Scientist: The target is a bacterial aminoacrylate peracid reductase: MTDIRRIGVAARYSDLVILGDTAHFSGYVPETTLGLSVAEQTRDILAQIEQSLAEIGSDKSRLLRATIWLADIASYDEMNAVWDAWVLPGQAPARICVESRLADPDYALEIQVVAAL

The starting minibinder is: QESLRERFRRIFSALSEEEKEIFLTVLEKTLAARRASGGKPEIDLKEIAAELKRRAPGAKRGFRRAFLRLMYLYIKMLNR

Predicted structure:
Amino acid sequence: MTDIRRIGVAARYSDLVILGDTAHFSGYVPETTLGLSVAEQTRDILAQIEQSLAEIGSDKSRLLRATIWLADIASYDEMNAVWDAWVLPGQAPARICVESRLADPDYALEIQVVAAL
Amino acid sequence: QESLRERFRRIFSALSEEEKEIFLTVLEKTLAARRASGGKPEIDLKEIAAELKRRAPGAKRGFRRAFLRLMYLYIKMLNR
């Protein structure tokens, strides 16, 4: 039986849950780029993800899955311009990108990832 | 109907007492810096986030997210 480790445990969710060698992160939303462009908000989120991966000794080459929710699907190309420049060649995660109303109207997107340790 | 004030109150009321105190302390520091620069500091959520990290380096992502939303909303209301 593989133990479950939880990091950043709050009442409603954990920042991160680890089962074996797989890390499941809570979703990331823009923090310092509220009111700015989709591209800036994407860069903000990707920087947060990189920091969180580094904190557990992982990195973006070990991403397994990314789920991207856009507040407006018209932002798809703008988001991808940032994403495509960021993802490592040959090491892109499994990915889905869909439109969804988000928890706050100032969020242009949210990204959730799964990574190997 | 405008809901900036309602959103602020809802998010703020969900903070713990310690989290509220951290927010009010950083808000006061931000407003003081704005007064010192002639009353029109540009919004710099990156500097505000850095101040939070110095004061509460163990802050969970949920609080950091709520904190920056509250700061953004307050400054937005202040500029109206």

Colleague: All the structures and binding outcomes here are computed rather than measured.

Scientist: What comes of changing the binder's loop lysine 60 to serine and helix 4 leucine 68 to alanine?

Colleague: The predicted effect is neutral, so the start remains the incumbent, the design each candidate builds on. Ser60 gives up lysine's contacts with target Gly8 and Val9, while Ala68 still reaches target Glu31. Neither long side chain seems essential.

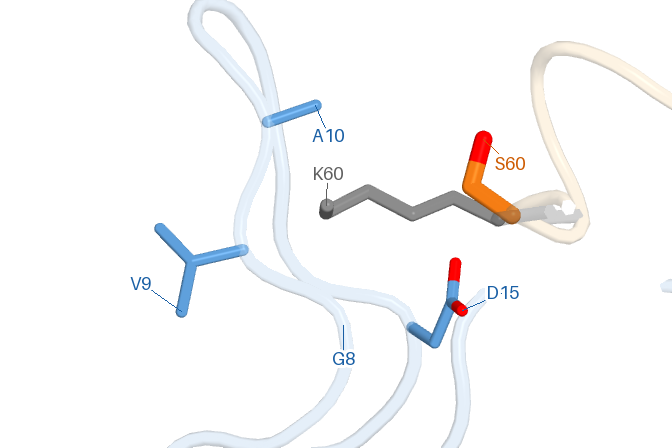
Lysine 60 to serine, with the old side chain gray, the new one orange, and target Gly8, Val9, Ala10 and Asp15 blue. Only one of the repeated predictions is pictured each time, with dashes for its possible hydrogen bonds; the text goes by what most predictions agree on, which may be fewer bonds.

Scientist: And arginine 7 to proline in helix 1, with leucine 45 to tyrosine in helix 3?

Colleague: The calculation disfavors it. Pro7 loses the salt bridges to target Asp104 and Asp106, and may distort its helix. Tyr45 keeps target Thr32 but loses Leu34. Either replacement could be responsible.

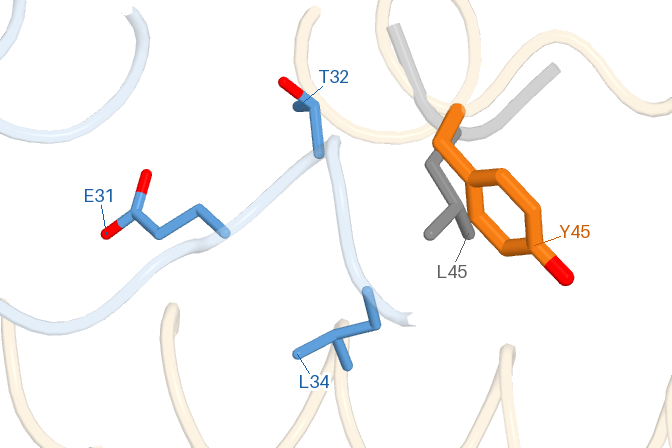
Leucine 45 to tyrosine, beside target Glu31, Thr32 and Leu34.

Scientist: What about arginine 34 to tyrosine in helix 2 and tyrosine 72 to phenylalanine in helix 4?

Colleague: It is about as likely to bind, by the model, and the incumbent stays. Binder position 34 has no lasting target contact either way. Phe72 lies against target Leu34, Gly35 and Asp106 as tyrosine does, suggesting the hydroxyl is dispensable.

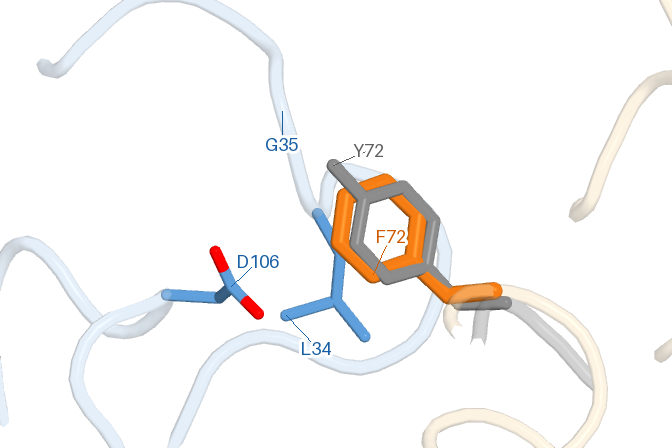
Tyrosine 72 to phenylalanine, with target Leu34, Gly35 and Asp106.

Scientist: Lysine 46 to leucine in helix 3, with arginine 61 to threonine and leucine 68 to glutamine in helix 4?

Colleague: This is strongly disfavored by the calculation, which cannot place the binder reliably. In the incumbent, Arg61 forms a salt bridge with target Asp15 and hydrogen-bonds to the backbone of Asp15, Ser26 and Gly27. Threonine is probably too short for that, though the other replacements also alter residues touching target Thr32 and Glu31.

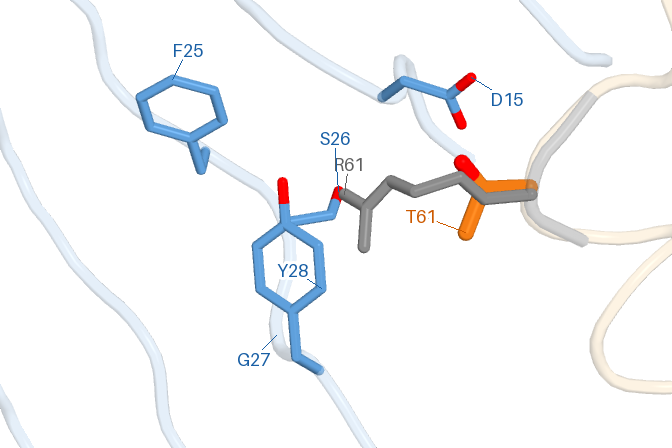
Arginine 61 to threonine, overlaid on the incumbent's pose near target Asp15, Ser26 and Gly27.

Scientist: Suppose helix 4 takes arginine 61 to alanine and arginine 69 to methionine?

Colleague: The predicted effect is strongly negative, with no dependable bound arrangement. Besides Arg61's network, this removes the charge that pairs with target Asp104. Both losses plausibly matter against acidic partners.

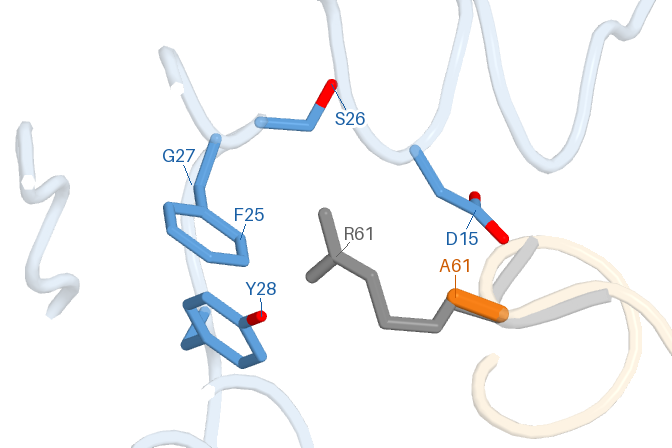
Arginine 61 to alanine, overlaid on the incumbent's pose near target Asp15, Ser26 and Gly27.

Scientist: How about arginine 34 to tyrosine with arginine 65 to tyrosine, the latter in helix 4?

Colleague: The calculation favors it, and it becomes the incumbent. Arg65 hydrogen-bonds to target Tyr13 and touches Val29. Tyr65 instead rests against target Val29 and Gln48, hydrogen-bonding to Gln48 and the Val29 backbone. A rigid ring with a polar tip seems to suit this spot, and is the likelier cause, since Tyr34 holds no target contact. The gain comes despite Arg61 losing its salt bridge.

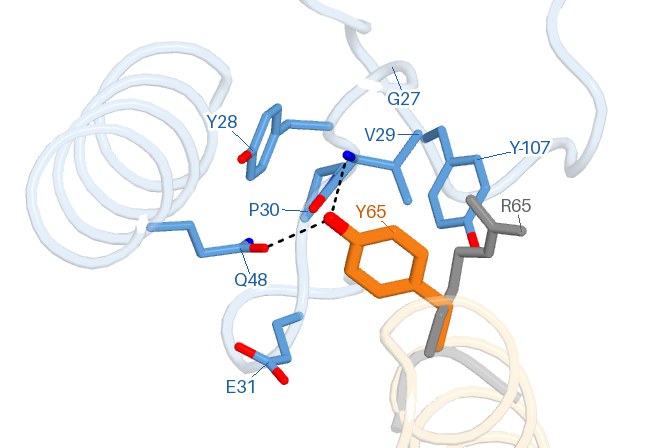
Arginine 65 to tyrosine, among target Tyr28, Val29, Glu31 and Gln48.

Scientist: From there, leucine 45 to phenylalanine and alanine 49 to glycine in helix 3, plus arginine 61 to tryptophan?

Colleague: Binding is far less likely, by the model, and the binder's placement is uncertain. Tryptophan probably cannot reproduce arginine's hydrogen bonds to the target backbone. Glycine may also loosen the helix, and phenylalanine may fit poorly by target Thr32.

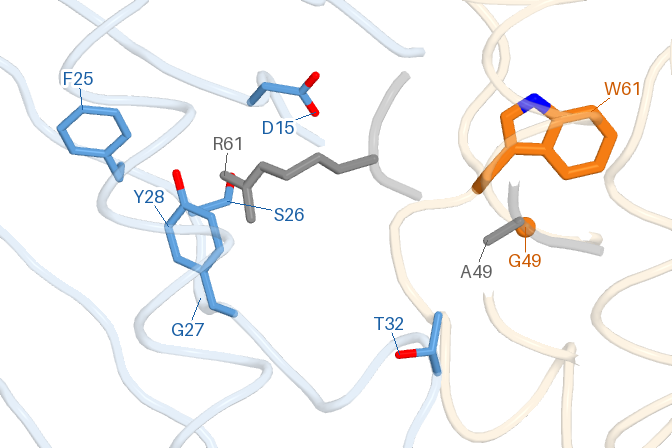
Arginine 61 to tryptophan and alanine 49 to glycine, overlaid on the incumbent's pose near target Asp15, Tyr28 and Thr32.

Scientist: Arginine 64 to histidine and arginine 69 to phenylalanine, both in helix 4?

Colleague: The calculation heavily disfavors the pair and finds no trustworthy complex. The incumbent's arginines form salt bridges with target Glu31 and Asp104, respectively, and Arg69 hydrogen-bonds to target Tyr107. Largely uncharged rings are presumably poor substitutes.

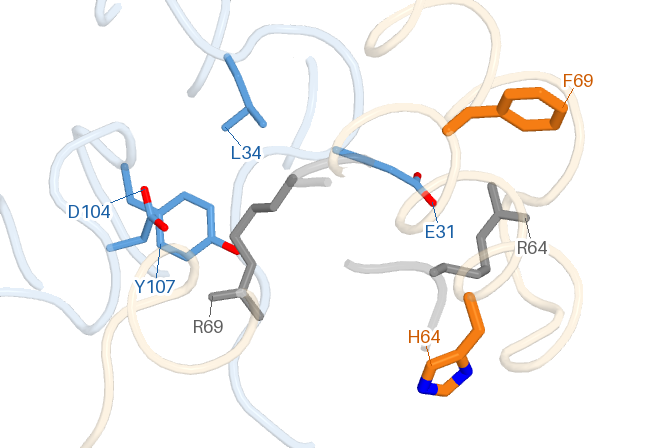
Arginine 64 to histidine and arginine 69 to phenylalanine, overlaid on the incumbent's pose near target Glu31, Asp104 and Tyr107.

Scientist: What of alanine 49 to serine with arginine 61 to methionine?

Colleague: The predicted effect is strongly negative. Ser49 only grazes the target. Met61 still touches target Asp15 and Tyr28, but its side chain cannot donate hydrogen bonds to the target backbone. The binder shifts, and Tyr65 loses its bond to target Val29, suggesting that Arg61 positions the whole helix.

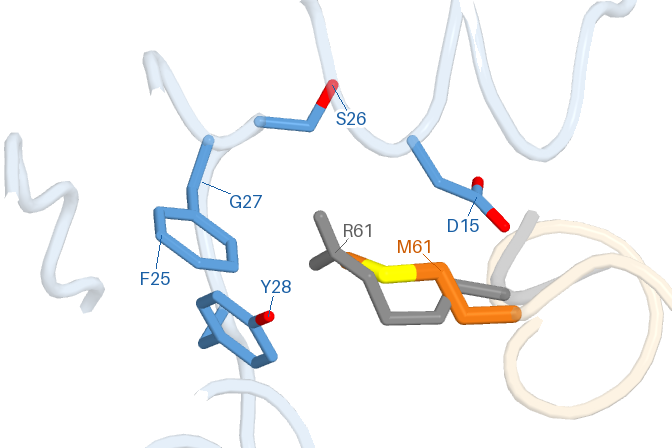
Arginine 61 to methionine, with target Asp15, Ser26, Gly27 and Tyr28.

Scientist: Glutamate 47 to aspartate in helix 3, with leucine 68 to alanine and tyrosine 74 to isoleucine in helix 4?

Colleague: This candidate is more likely to bind, by the model, and all three replacements carry forward. Only Ala68 contacts the target, at Glu31 as before. Elsewhere, binder Arg64 settles against target Glu31, Tyr65 meets target Tyr28, and Lys76 gains a salt bridge to target Asp106. A smaller residue 68 may help seat the helix, but the earlier candidate carrying it is neutral, so the credit is unclear.

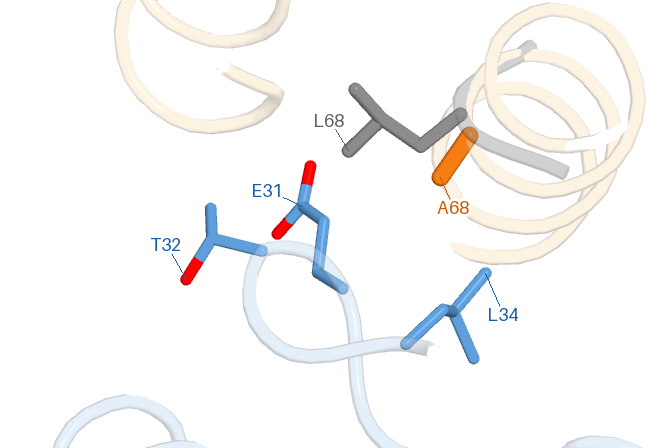
Leucine 68 to alanine, beside target Glu31, Thr32 and Leu34.

Scientist: Leucine 27 to arginine in helix 2, lysine 60 to serine and arginine 69 to glutamine?

Colleague: The calculation has no preference, so the incumbent holds. Arg27 is outside the interface, and Ser60 releases the target's Gly8 to Ala10 loop. Gln69 hydrogen-bonds to target Asp104 and Tyr107, which may compensate here for the missing salt bridge.

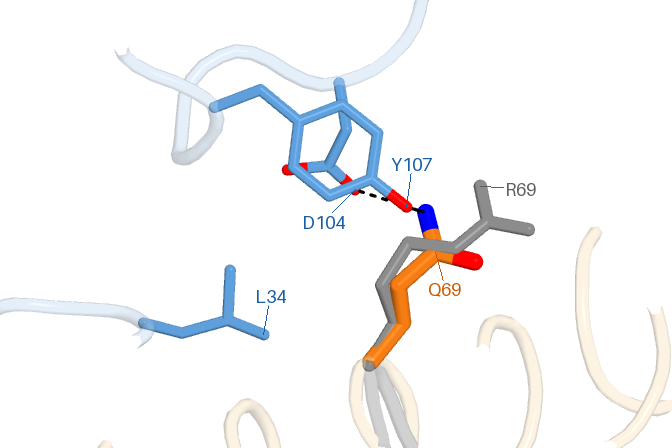
Arginine 69 to glutamine, with target Leu34, Asp104 and Tyr107.

Scientist: And leucine 45 to lysine with arginine 64 to asparagine?

Colleague: By the model, that is much less likely to bind. Lys45 loses the hydrophobic contact with target Leu34, and the short, neutral Asn64 only brushes target Glu31, with no salt bridge. Binder Lys46 also leaves target Thr32, so the disturbance appears to spread.

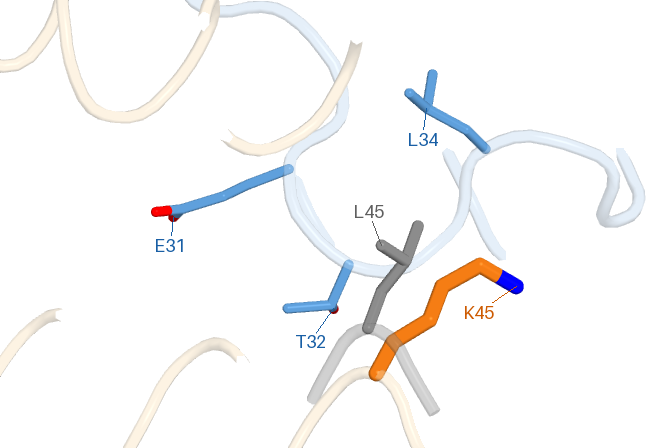
Leucine 45 to lysine, beside target Glu31, Thr32 and Leu34.

Scientist: Arginine 7 to phenylalanine, leucine 45 to phenylalanine and, in helix 4, glycine 62 to tryptophan?

Colleague: The calculation strongly disfavors them. Phe7 forfeits the salt bridges to target Asp104 and Asp106, and Phe45 misses target Leu34. Trp62 leans on target Tyr13, but its bulk may disturb neighboring Arg61, which loses its bond to target Ser26.

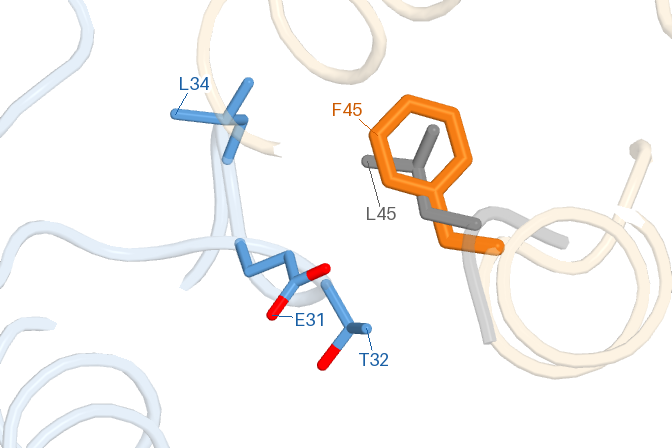
Leucine 45 to phenylalanine, beside target Glu31, Thr32 and Leu34.

Scientist: What about lysine 20 to glutamine and threonine 25 to arginine in helix 2, with lysine 60 to serine?

Colleague: The predicted effect is neutral, and nothing is adopted. Neither helix 2 position engages the target. Ser60 drops lysine's hydrogen bond to the target's Val9 backbone, apparently at little cost.

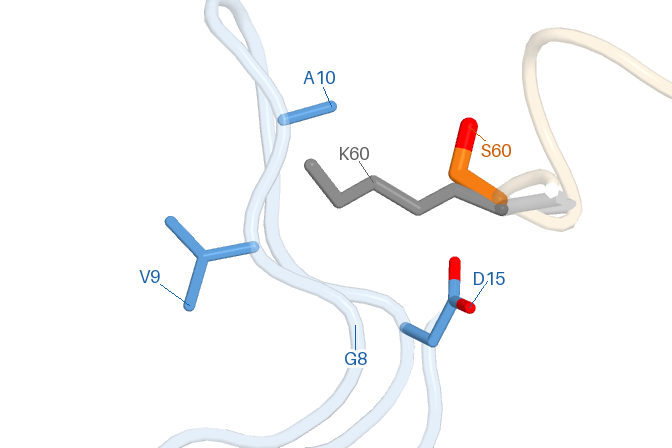
Lysine 60 to serine, near target Gly8, Val9, Ala10 and Asp15.

Scientist: Threonine 25 to arginine together with arginine 69 to glutamine?

Colleague: Here the predicted effect is strongly negative, with no reliable placement. Losing the salt bridge to target Asp104 may contribute, yet each replacement also appears in a neutral candidate. The contacts do not explain the difference.

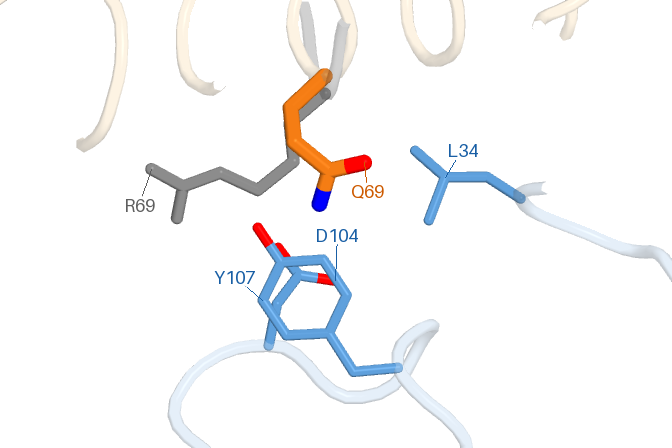
Arginine 69 to glutamine, overlaid on the incumbent's pose near target Leu34, Asp104 and Tyr107.

Scientist: Alanine 56 to lysine in the loop, lysine 60 to serine and arginine 69 to glutamine?

Colleague: It is neither favored nor disfavored, leaving the incumbent in place. Lys56 finds no partner, Ser60 leaves the target loop, and Gln69 again bonds to target Asp104 and Tyr107. Both neutral Gln69 candidates carry Ser60, though the contacts reveal no link.

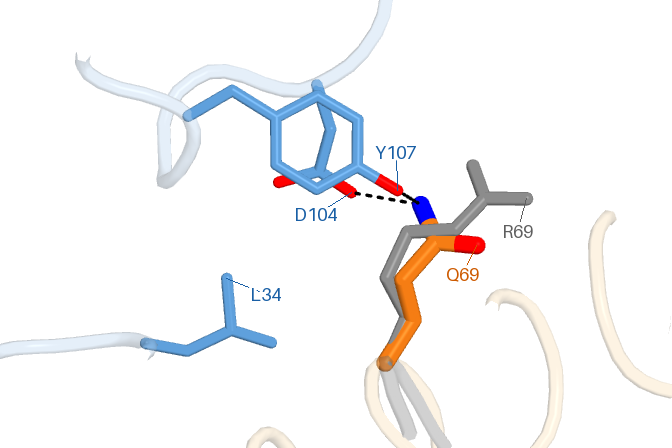
Arginine 69 to glutamine, beside target Leu34, Asp104 and Tyr107.

Scientist: Lysine 60 to serine, alanine 68 to phenylalanine and tyrosine 72 to phenylalanine?

Colleague: Binding is about equally likely, by the model, so none is kept. Ser60 disengages, Phe72 preserves tyrosine's contacts, and Phe68 reaches target Thr32 as well as Glu31. Losses at binder Leu45 and Arg61 may offset that addition.

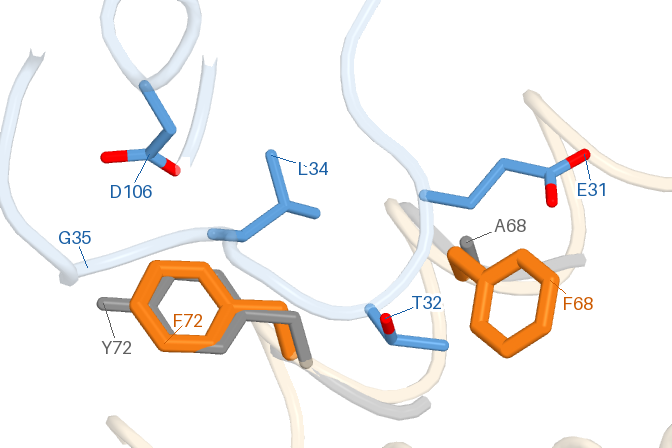
Alanine 68 to phenylalanine and tyrosine 72 to phenylalanine, with target Glu31, Thr32, Leu34 and Asp106.

Scientist: And leucine 27 to arginine with lysine 60 to serine?

Colleague: The calculation is indifferent, and the incumbent stays. Arg27 makes no stable contact, while Ser60 merely skims target Ala10 and Asp15. Binder Arg61 trades a hydrogen bond to target Gly27 for one to Tyr28, perhaps an even exchange.

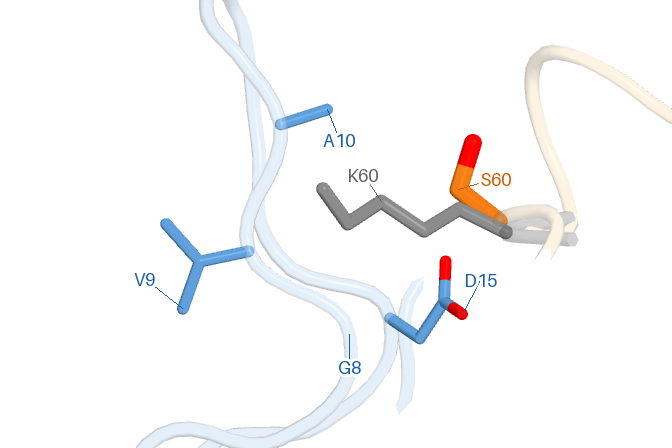
Lysine 60 to serine, with target Gly8, Val9, Ala10 and Asp15.

Scientist: Which design comes out best overall?

Colleague: The one carrying Tyr34, Asp47, Tyr65, Ala68 and Ile74. It is favored over the start, with a confidently predicted interface: QESLRERFRRIFSALSEEEKEIFLTVLEKTLAAYRASGGKPEIDLKDIAAELKRRAPGAKRGFRYAFARLMYLIIKMLNR

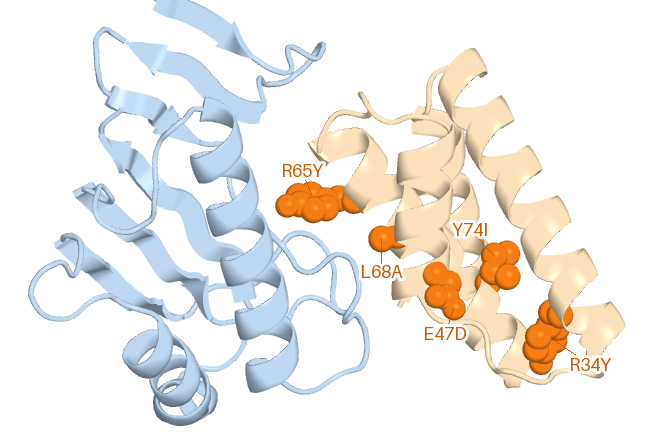
The final complex, with the target pale blue, the binder pale orange and side chains that differ from the start as orange spheres.

Scientist: So what does this target want from a binder?

Colleague: The predictions favor long, positive side chains facing its acidic residues: binder Arg7 at target Asp104 and Asp106, Arg64 at target Glu31, Arg69 at target Asp104, and Lys76 at target Asp106. They also favor Arg61 bonding to the target backbone, Tyr65 between target Val29 and Gln48, and Leu45 against target Thr32 and Leu34.

On the binder, position 72 accepts tyrosine or phenylalanine, 68 tolerates several hydrophobic sizes, and 60 can do without lysine. Glutamine at 69 is tolerated only in some combinations. The predictions argue against nonpolar residues there, and against replacing Arg7, Leu45, Arg61 or Arg64, though each warning rests on candidates with more than one replacement.